# Redesigning a minibinder for a Caenispirillum salinarum protein

The target is the polymerase nucleotidyl transferase domain-containing protein from *Caenispirillum salinarum*.

Target sequence, possibly a single domain: MDVVRERQVAARRARAVAAARAIAAEHAALGIETWVFGSLVSGRFGVASDLDLAVRCPHARKYAIESRAQEIAGDIPVEIAYLDELREPWTSRILSEMVDAASLR

Starting binder: MSETEKKLKYLEFILERLMRKARERAGLHGAEEWRRMIEALRRKVEKVEEAKGEEEKRKVLEEAKNLYDKIRPEFRFGIAEEEEEEEQ

Structure prediction before any mutation:
Amino acid sequence: MDVVRERQVAARRARAVAAARAIAAEHAALGIETWVFGSLVSGRFGVASDLDLAVRCPHARKYAIESRAQEIAGDIPVEIAYLDELREPWTSRILSEMVDAASLR
Amino acid sequence: MSETEKKLKYLEFILERLMRKARERAGLHGAEEWRRMIEALRRKVEKVEEAKGEEEKRKVLEEAKNLYDKIRPEFRFGIAEEEEEEEQ
């Protein structure tokens, strides 16, 4: 029986959702657009999953936003895709699946 | 903690995570290239500790960050893994 594992995954997902919302709110205050994609959106978020975020951000701000996002997410690794710097097919794939953090359930 | 120390700690955390992913994904297409890029990043992080002075540390940290940015999309969305998920 994996009831303990299922509770751990659900708790980890809940923390990732909360972190995504907090990160997006801080980014919005700075004028930085942020979306969520990947397993958190597809419903496949597990114990080893990353929190996948897509942003529009100038190069000069990348370290600051990544460092702060990781502070908010704690031990959940944050991966940031910079929409203005991606090439196909990554751009189209991410744009097609990304959502606002507020829409996560 | 200084900004340089925060950046180094963040990169060390990322490096540890990337090395774990490389072990888990060793059989996927592109895995050998990812290992080489991760090793290059490891060497950059080690150079920060050897750097003499704050200006040299900042330069090496920026180089490390730029290298990490180059491997994230390819590693995160590796061709073999993405192709299998896209076949549906």

Every structure and outcome here is computed by a prediction model rather than measured in an assay.

## Round 1: K7M/R17H/K65F/F77Y

Q: Does K7M/R17H/K65F/F77Y cost us any binding?

A: No, predicted binding improves greatly, and this design becomes the parent for further changes. Binder Phe65 gives up lysine's salt bridge to target Glu66 and rests against Lys62, Tyr63 and Glu66. Binder Met7 adds a backbone hydrogen bond with target Tyr63, while binder His17 replaces a salt bridge to target Glu79 with a hydrogen bond. Binder Tyr77 keeps target Trp90 but trades Phe37 and Ile94 for Leu86. The pose also shifts, and this round alone cannot assign credit.

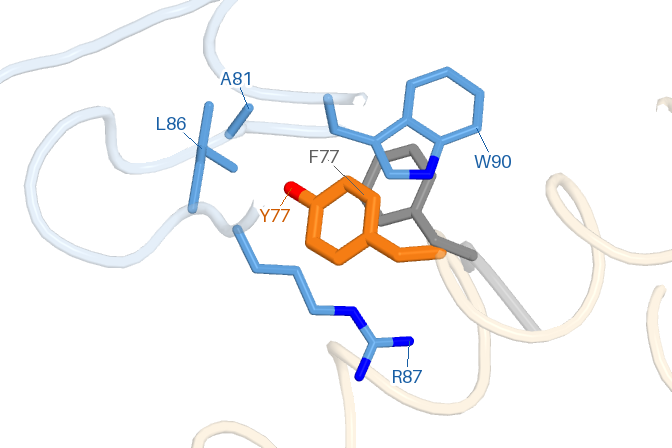
F77Y near target Leu86 and Trp90, with the old side chain in gray overlaid on the new pose, the new one orange and target residues blue. Dashes in these pictures mark polar contacts in a single prediction; the text follows the consensus of the predictions, so the two can differ.

## Round 2: E24R

Q: How does E24R compare with the parent?

A: It is predicted to outperform the parent, and takes its place. Binder Glu24 has no lasting contact, and arginine only grazes target Ala48. Elsewhere, binder Arg76 settles against target Ala81. These small differences do not clearly explain the gain.

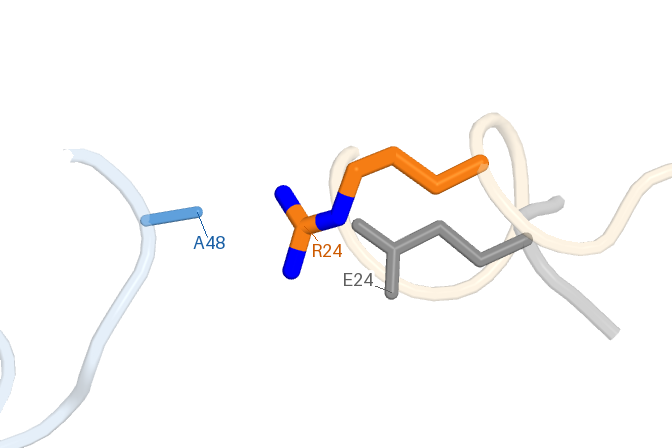
E24R beside target Ala48.

## Round 3: Y10F/F13T/R72Q/R76M

Q: What does Y10F/F13T/R72Q/R76M mean for target engagement?

A: Much weaker predicted engagement, with no reliable pose. In the parent, binder Tyr10 hydrogen-bonds to target Glu66, which also pairs with binder Arg72. Binder Phe13 covers target Gln70 and Pro77, and binder Arg76 bonds to target Ile80's backbone. Losing the hydroxyl, the ring or either charge could matter.

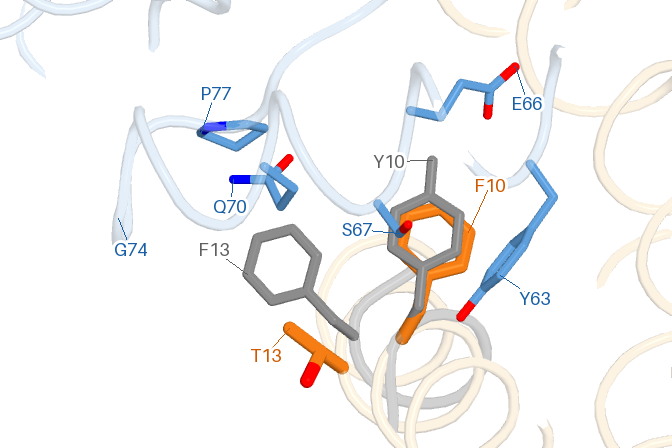
Y10F and F13T overlaid on the parent's pose, near target Glu66, Gln70 and Pro77.

## Round 4: M7G/K21L/Y68P/E74Q

Q: Suppose M7G/K21L/Y68P/E74Q is introduced. What happens?

A: Binding is expected to weaken sharply, and the binder cannot be placed with confidence. The changes remove charges that pair binder Lys21 with target Asp50 and Glu79, and binder Glu74 with target Arg87. Glycine and proline may also destabilize the binder's first and third helices.

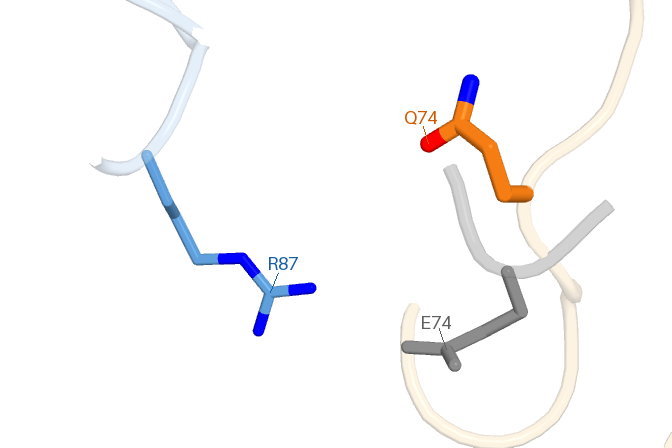
E74Q overlaid on the parent's pose, beside target Arg87.

## Round 5: F65A

Q: Does F65A make the binder stick better?

A: No, predicted binding is far worse, and no convincing pose emerges. Binder Phe65 lies across target Lys62, Tyr63 and Glu66. Alanine's methyl group is probably too small to cover that patch, suggesting that the ring is an anchor.

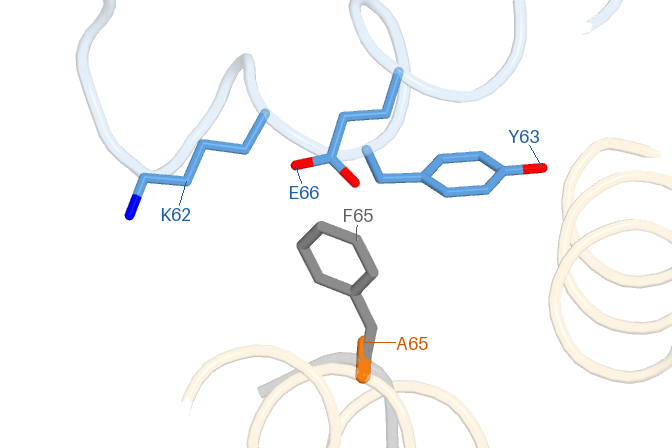
F65A overlaid on the parent's pose, with target Lys62, Tyr63 and Glu66.

## Round 6: K6Q/Y10K/K21R/Q88K

Q: Is there a binding cost to K6Q/Y10K/K21R/Q88K?

A: Yes, a large predicted loss, with the pose left uncertain. Binder Lys6 and Gln88 only skim the target in the parent, and K21R preserves charge. Removing binder Tyr10's ring from target Tyr63, Glu66, Ser67 and Gln70 is a plausible cause, though not isolated here.

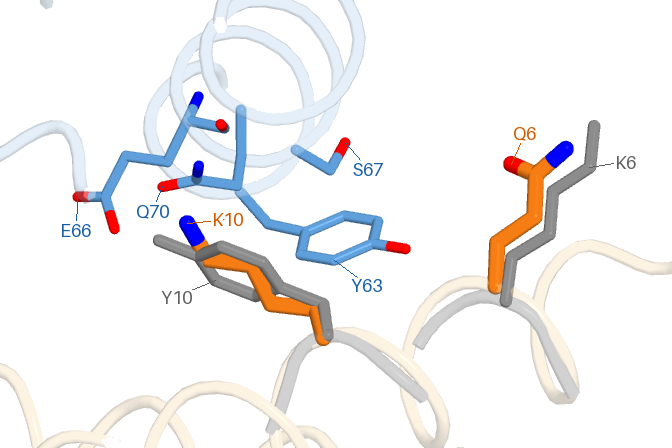
Y10K and K6Q overlaid on the parent's pose, near target Tyr63, Glu66, Ser67 and Gln70.

## Round 7: E81Q

Q: How does E81Q fare against the parent?

A: It is predicted to roughly match the parent, which stays. Binder Glu81 leans on target Trp90, whereas the similarly sized glutamine just brushes it. Neither the charge nor the closer contact seems essential.

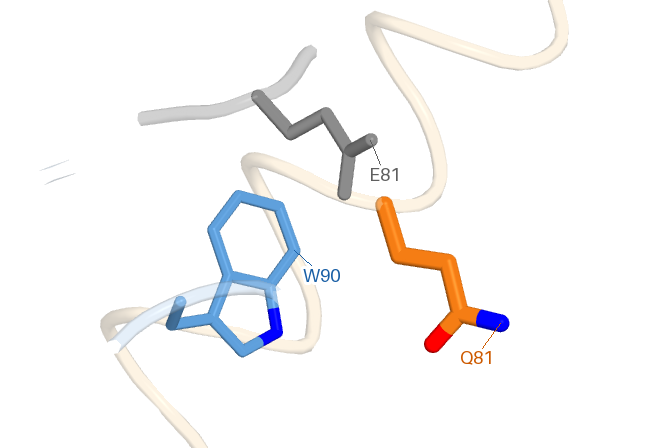
E81Q beside target Trp90, with the parent overlaid on the new pose.

## Round 8: K21E

Q: What consequence should K21E have for engagement?

A: Weaker engagement is predicted. Binder Lys21 forms salt bridges with target Asp50 and Glu79, while glutamate finds no stable partner, probably because the acidic pair repels it. Binder Glu81 also loses its packing against target Trp90.

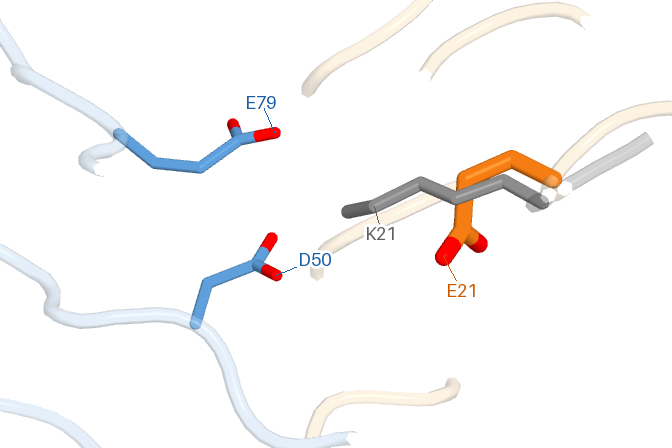
K21E with target Asp50 and Glu79.

## Round 9: F65E/E74Y/R76G/Y77F

Q: Suppose the binder carries F65E/E74Y/R76G/Y77F. What follows?

A: Modelled binding falls steeply, leaving no trustworthy pose. F65E replaces the apparent anchor with an acid near target Glu66, and R76G removes the side chain reaching target Ile80 and Ala81. Either could hurt, but their effects cannot be separated from the other changes.

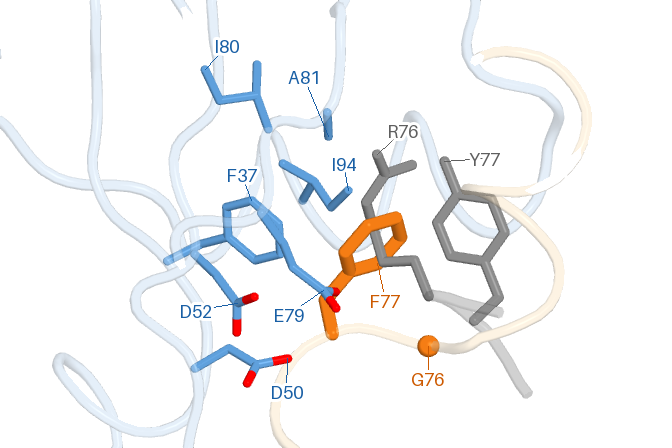
Y77F and R76G overlaid on the parent's pose, near target Phe37, Ile80, Ala81 and Ile94.

## Round 10: E3D/F65Q/Y77F/Q88V

Q: Does E3D/F65Q/Y77F/Q88V give a tighter hold?

A: No, computed binding is much worse, and the placement is unreliable. The parent's Glu3 and Gln88 hardly reach the target, while its Tyr77 meets target Leu86 and Trp90. Given round 5, losing binder Phe65 is the leading suspect, though the others may contribute.

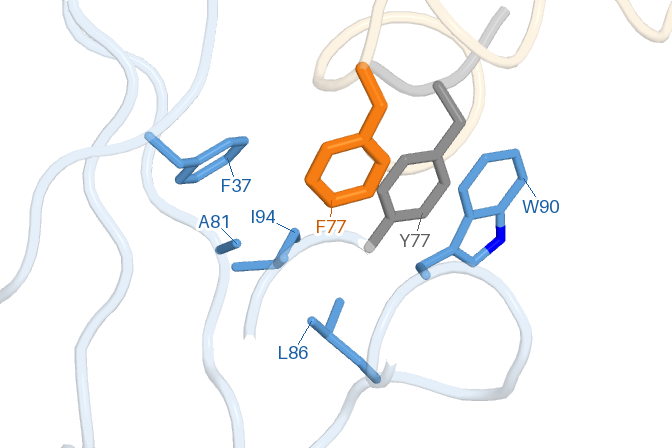
Y77F among target Phe37, Leu86, Trp90 and Ile94.

## Round 11: K6V/Y10W/D69Q/E74D

Q: Do we give up any binding with K6V/Y10W/D69Q/E74D?

A: Yes, the predicted loss is large. Unlike tyrosine, the bulkier binder Trp10 neither packs against target Tyr63 nor hydrogen-bonds to Glu66. Binder positions 69 and 74 lose their salt bridges to target Lys62 and Arg87, contacting Glu66 and Trp90 instead. The damage may be shared.

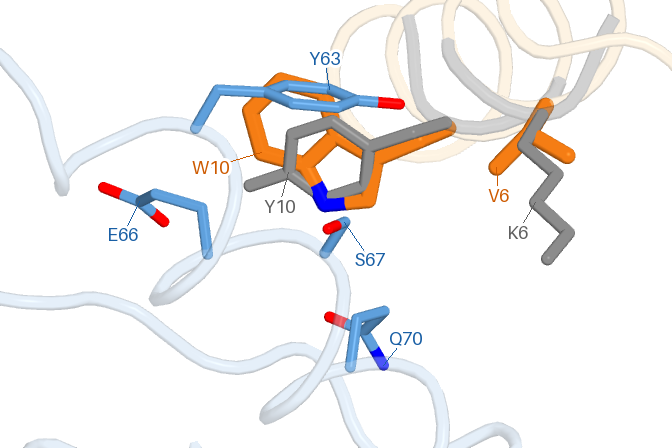
Y10W and K6V with target Tyr63, Glu66, Ser67 and Gln70.

## Round 12: V48A/R72Q/R76M/E87A

Q: Where does V48A/R72Q/R76M/E87A stand relative to the parent?

A: It is predicted to underperform by a wide margin. R72Q trades a salt bridge with target Glu66 for a hydrogen bond to target Ile80's backbone, while R76M loses its own bond to that backbone. Binder positions 48 and 87 make no persistent contact, so the arginines probably matter, singly or together.

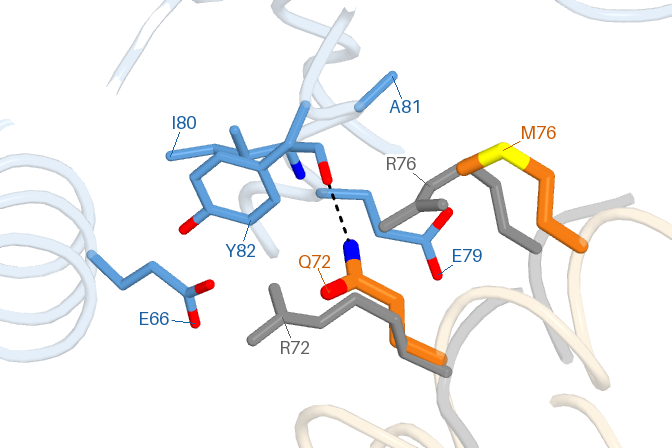
R76M and R72Q near target Glu66, Glu79, Ile80 and Ala81.

## Round 13: F65K

Q: What should we expect for engagement from F65K?

A: Far weaker predicted engagement. The restored lysine contacts target Tyr63 but lacks phenylalanine's packing against Lys62 and Glu66. The pose shifts, bringing binder Glu81 near the like-charged target Asp50 and Asp52. This reversal suggests that K65F contributes to the gain in round 1.

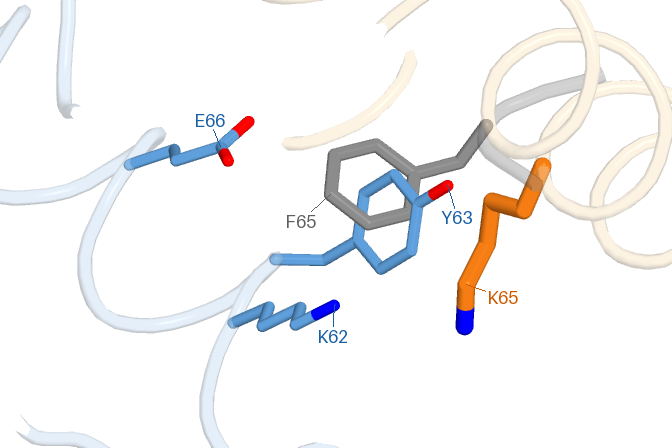
F65K with target Lys62, Tyr63 and Glu66.

## Round 14: E74L

Q: Would E74L help the binder stick?

A: No, predicted binding stays roughly level, and the parent is kept. Binder Glu74's salt bridge to target Arg87 disappears, and leucine makes no lasting contact in its place. The bridge appears dispensable.

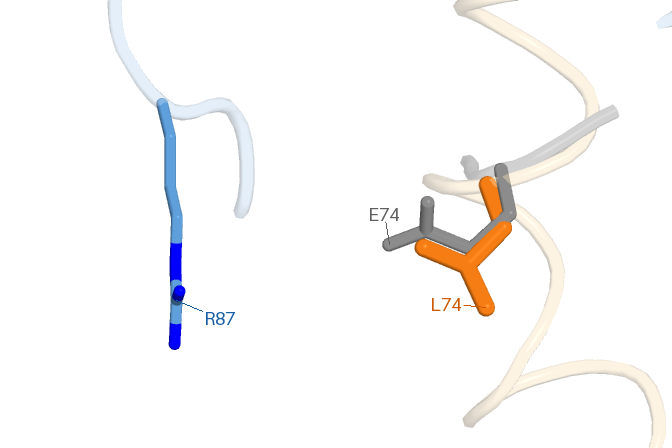
E74L beside target Arg87.

## Round 15: Y10R

Q: Does Y10R cost us anything?

A: Yes, much of the predicted binding is lost. Binder Arg10 lies against target Tyr63 and bonds to its backbone, but drops tyrosine's contacts with target Glu66, Ser67 and Gln70. A flexible, charged chain seems a poor substitute for a flat ring bearing a hydroxyl.

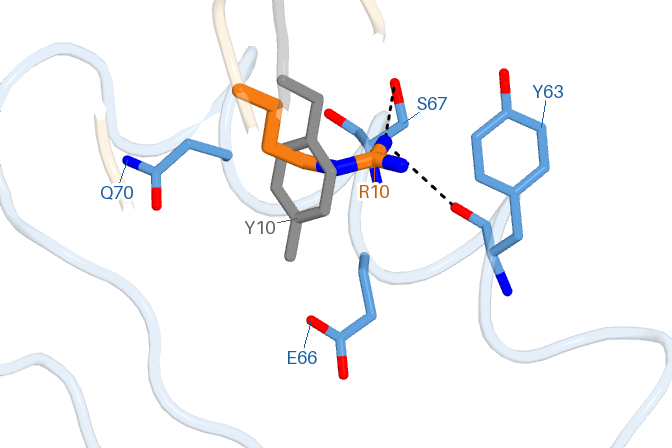
Y10R with target Tyr63, Glu66, Ser67 and Gln70.

## Round 16: K6Q/F65W/E81Q/E87H

Q: How does K6Q/F65W/E81Q/E87H compare with the parent?

A: It is expected to underperform. Binder Trp65 still covers target Lys62, Tyr63 and Glu66, but neighboring binder Asn66 loses its hydrogen bond to target His59. The other changed residues make little or no contact. The larger ring may fit less well, though it is not tested alone.

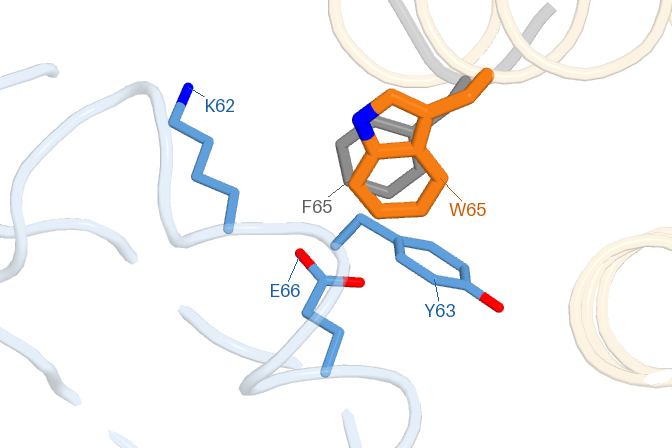
F65W with target Lys62, Tyr63 and Glu66.

## The final design: K7M/R17H/E24R/K65F/F77Y

The best design comes from round 2. It has a confidently modelled interface and far better predicted binding than the start.

Final binder: MSETEKMLKYLEFILEHLMRKARRRAGLHGAEEWRRMIEALRRKVEKVEEAKGEEEKRKVLEEAFNLYDKIRPEFRYGIAEEEEEEEQ

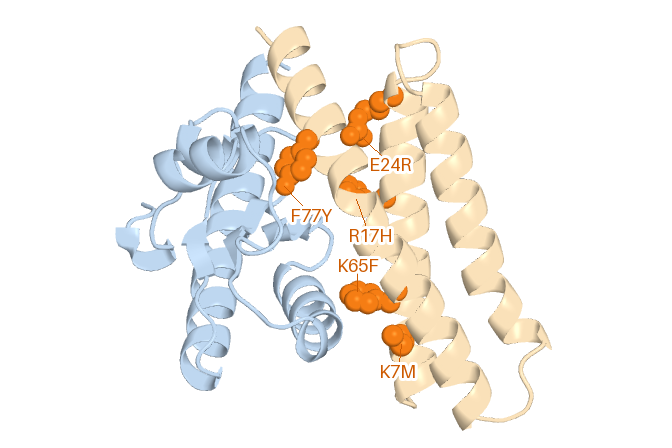
The final complex, with the target pale blue, the binder pale orange and side chains that differ from the start as orange spheres.

## What this target wants

The predictions favor aromatic rings against the target helix running through Lys62, Tyr63, Glu66 and Gln70. Binder Phe65 and Tyr10 have the strongest support, with tyrosine also supplying a hydrogen bond.

They also favor positive charge: binder Lys21 facing target Asp50 and Glu79 and, for unclear reasons, binder Arg24. Keeping binder Arg72 by target Glu66 and binder Arg76 by target Ile80 looks useful, though that evidence comes from combined changes. Binder positions 74 and 81 each tolerate losing their charge.

The predictions argue against small or charged residues at binder position 65, arginine at 10 and an acid at 21. Less directly, they discourage tryptophan at 10 or 65, and glycine or proline within the contacting helices.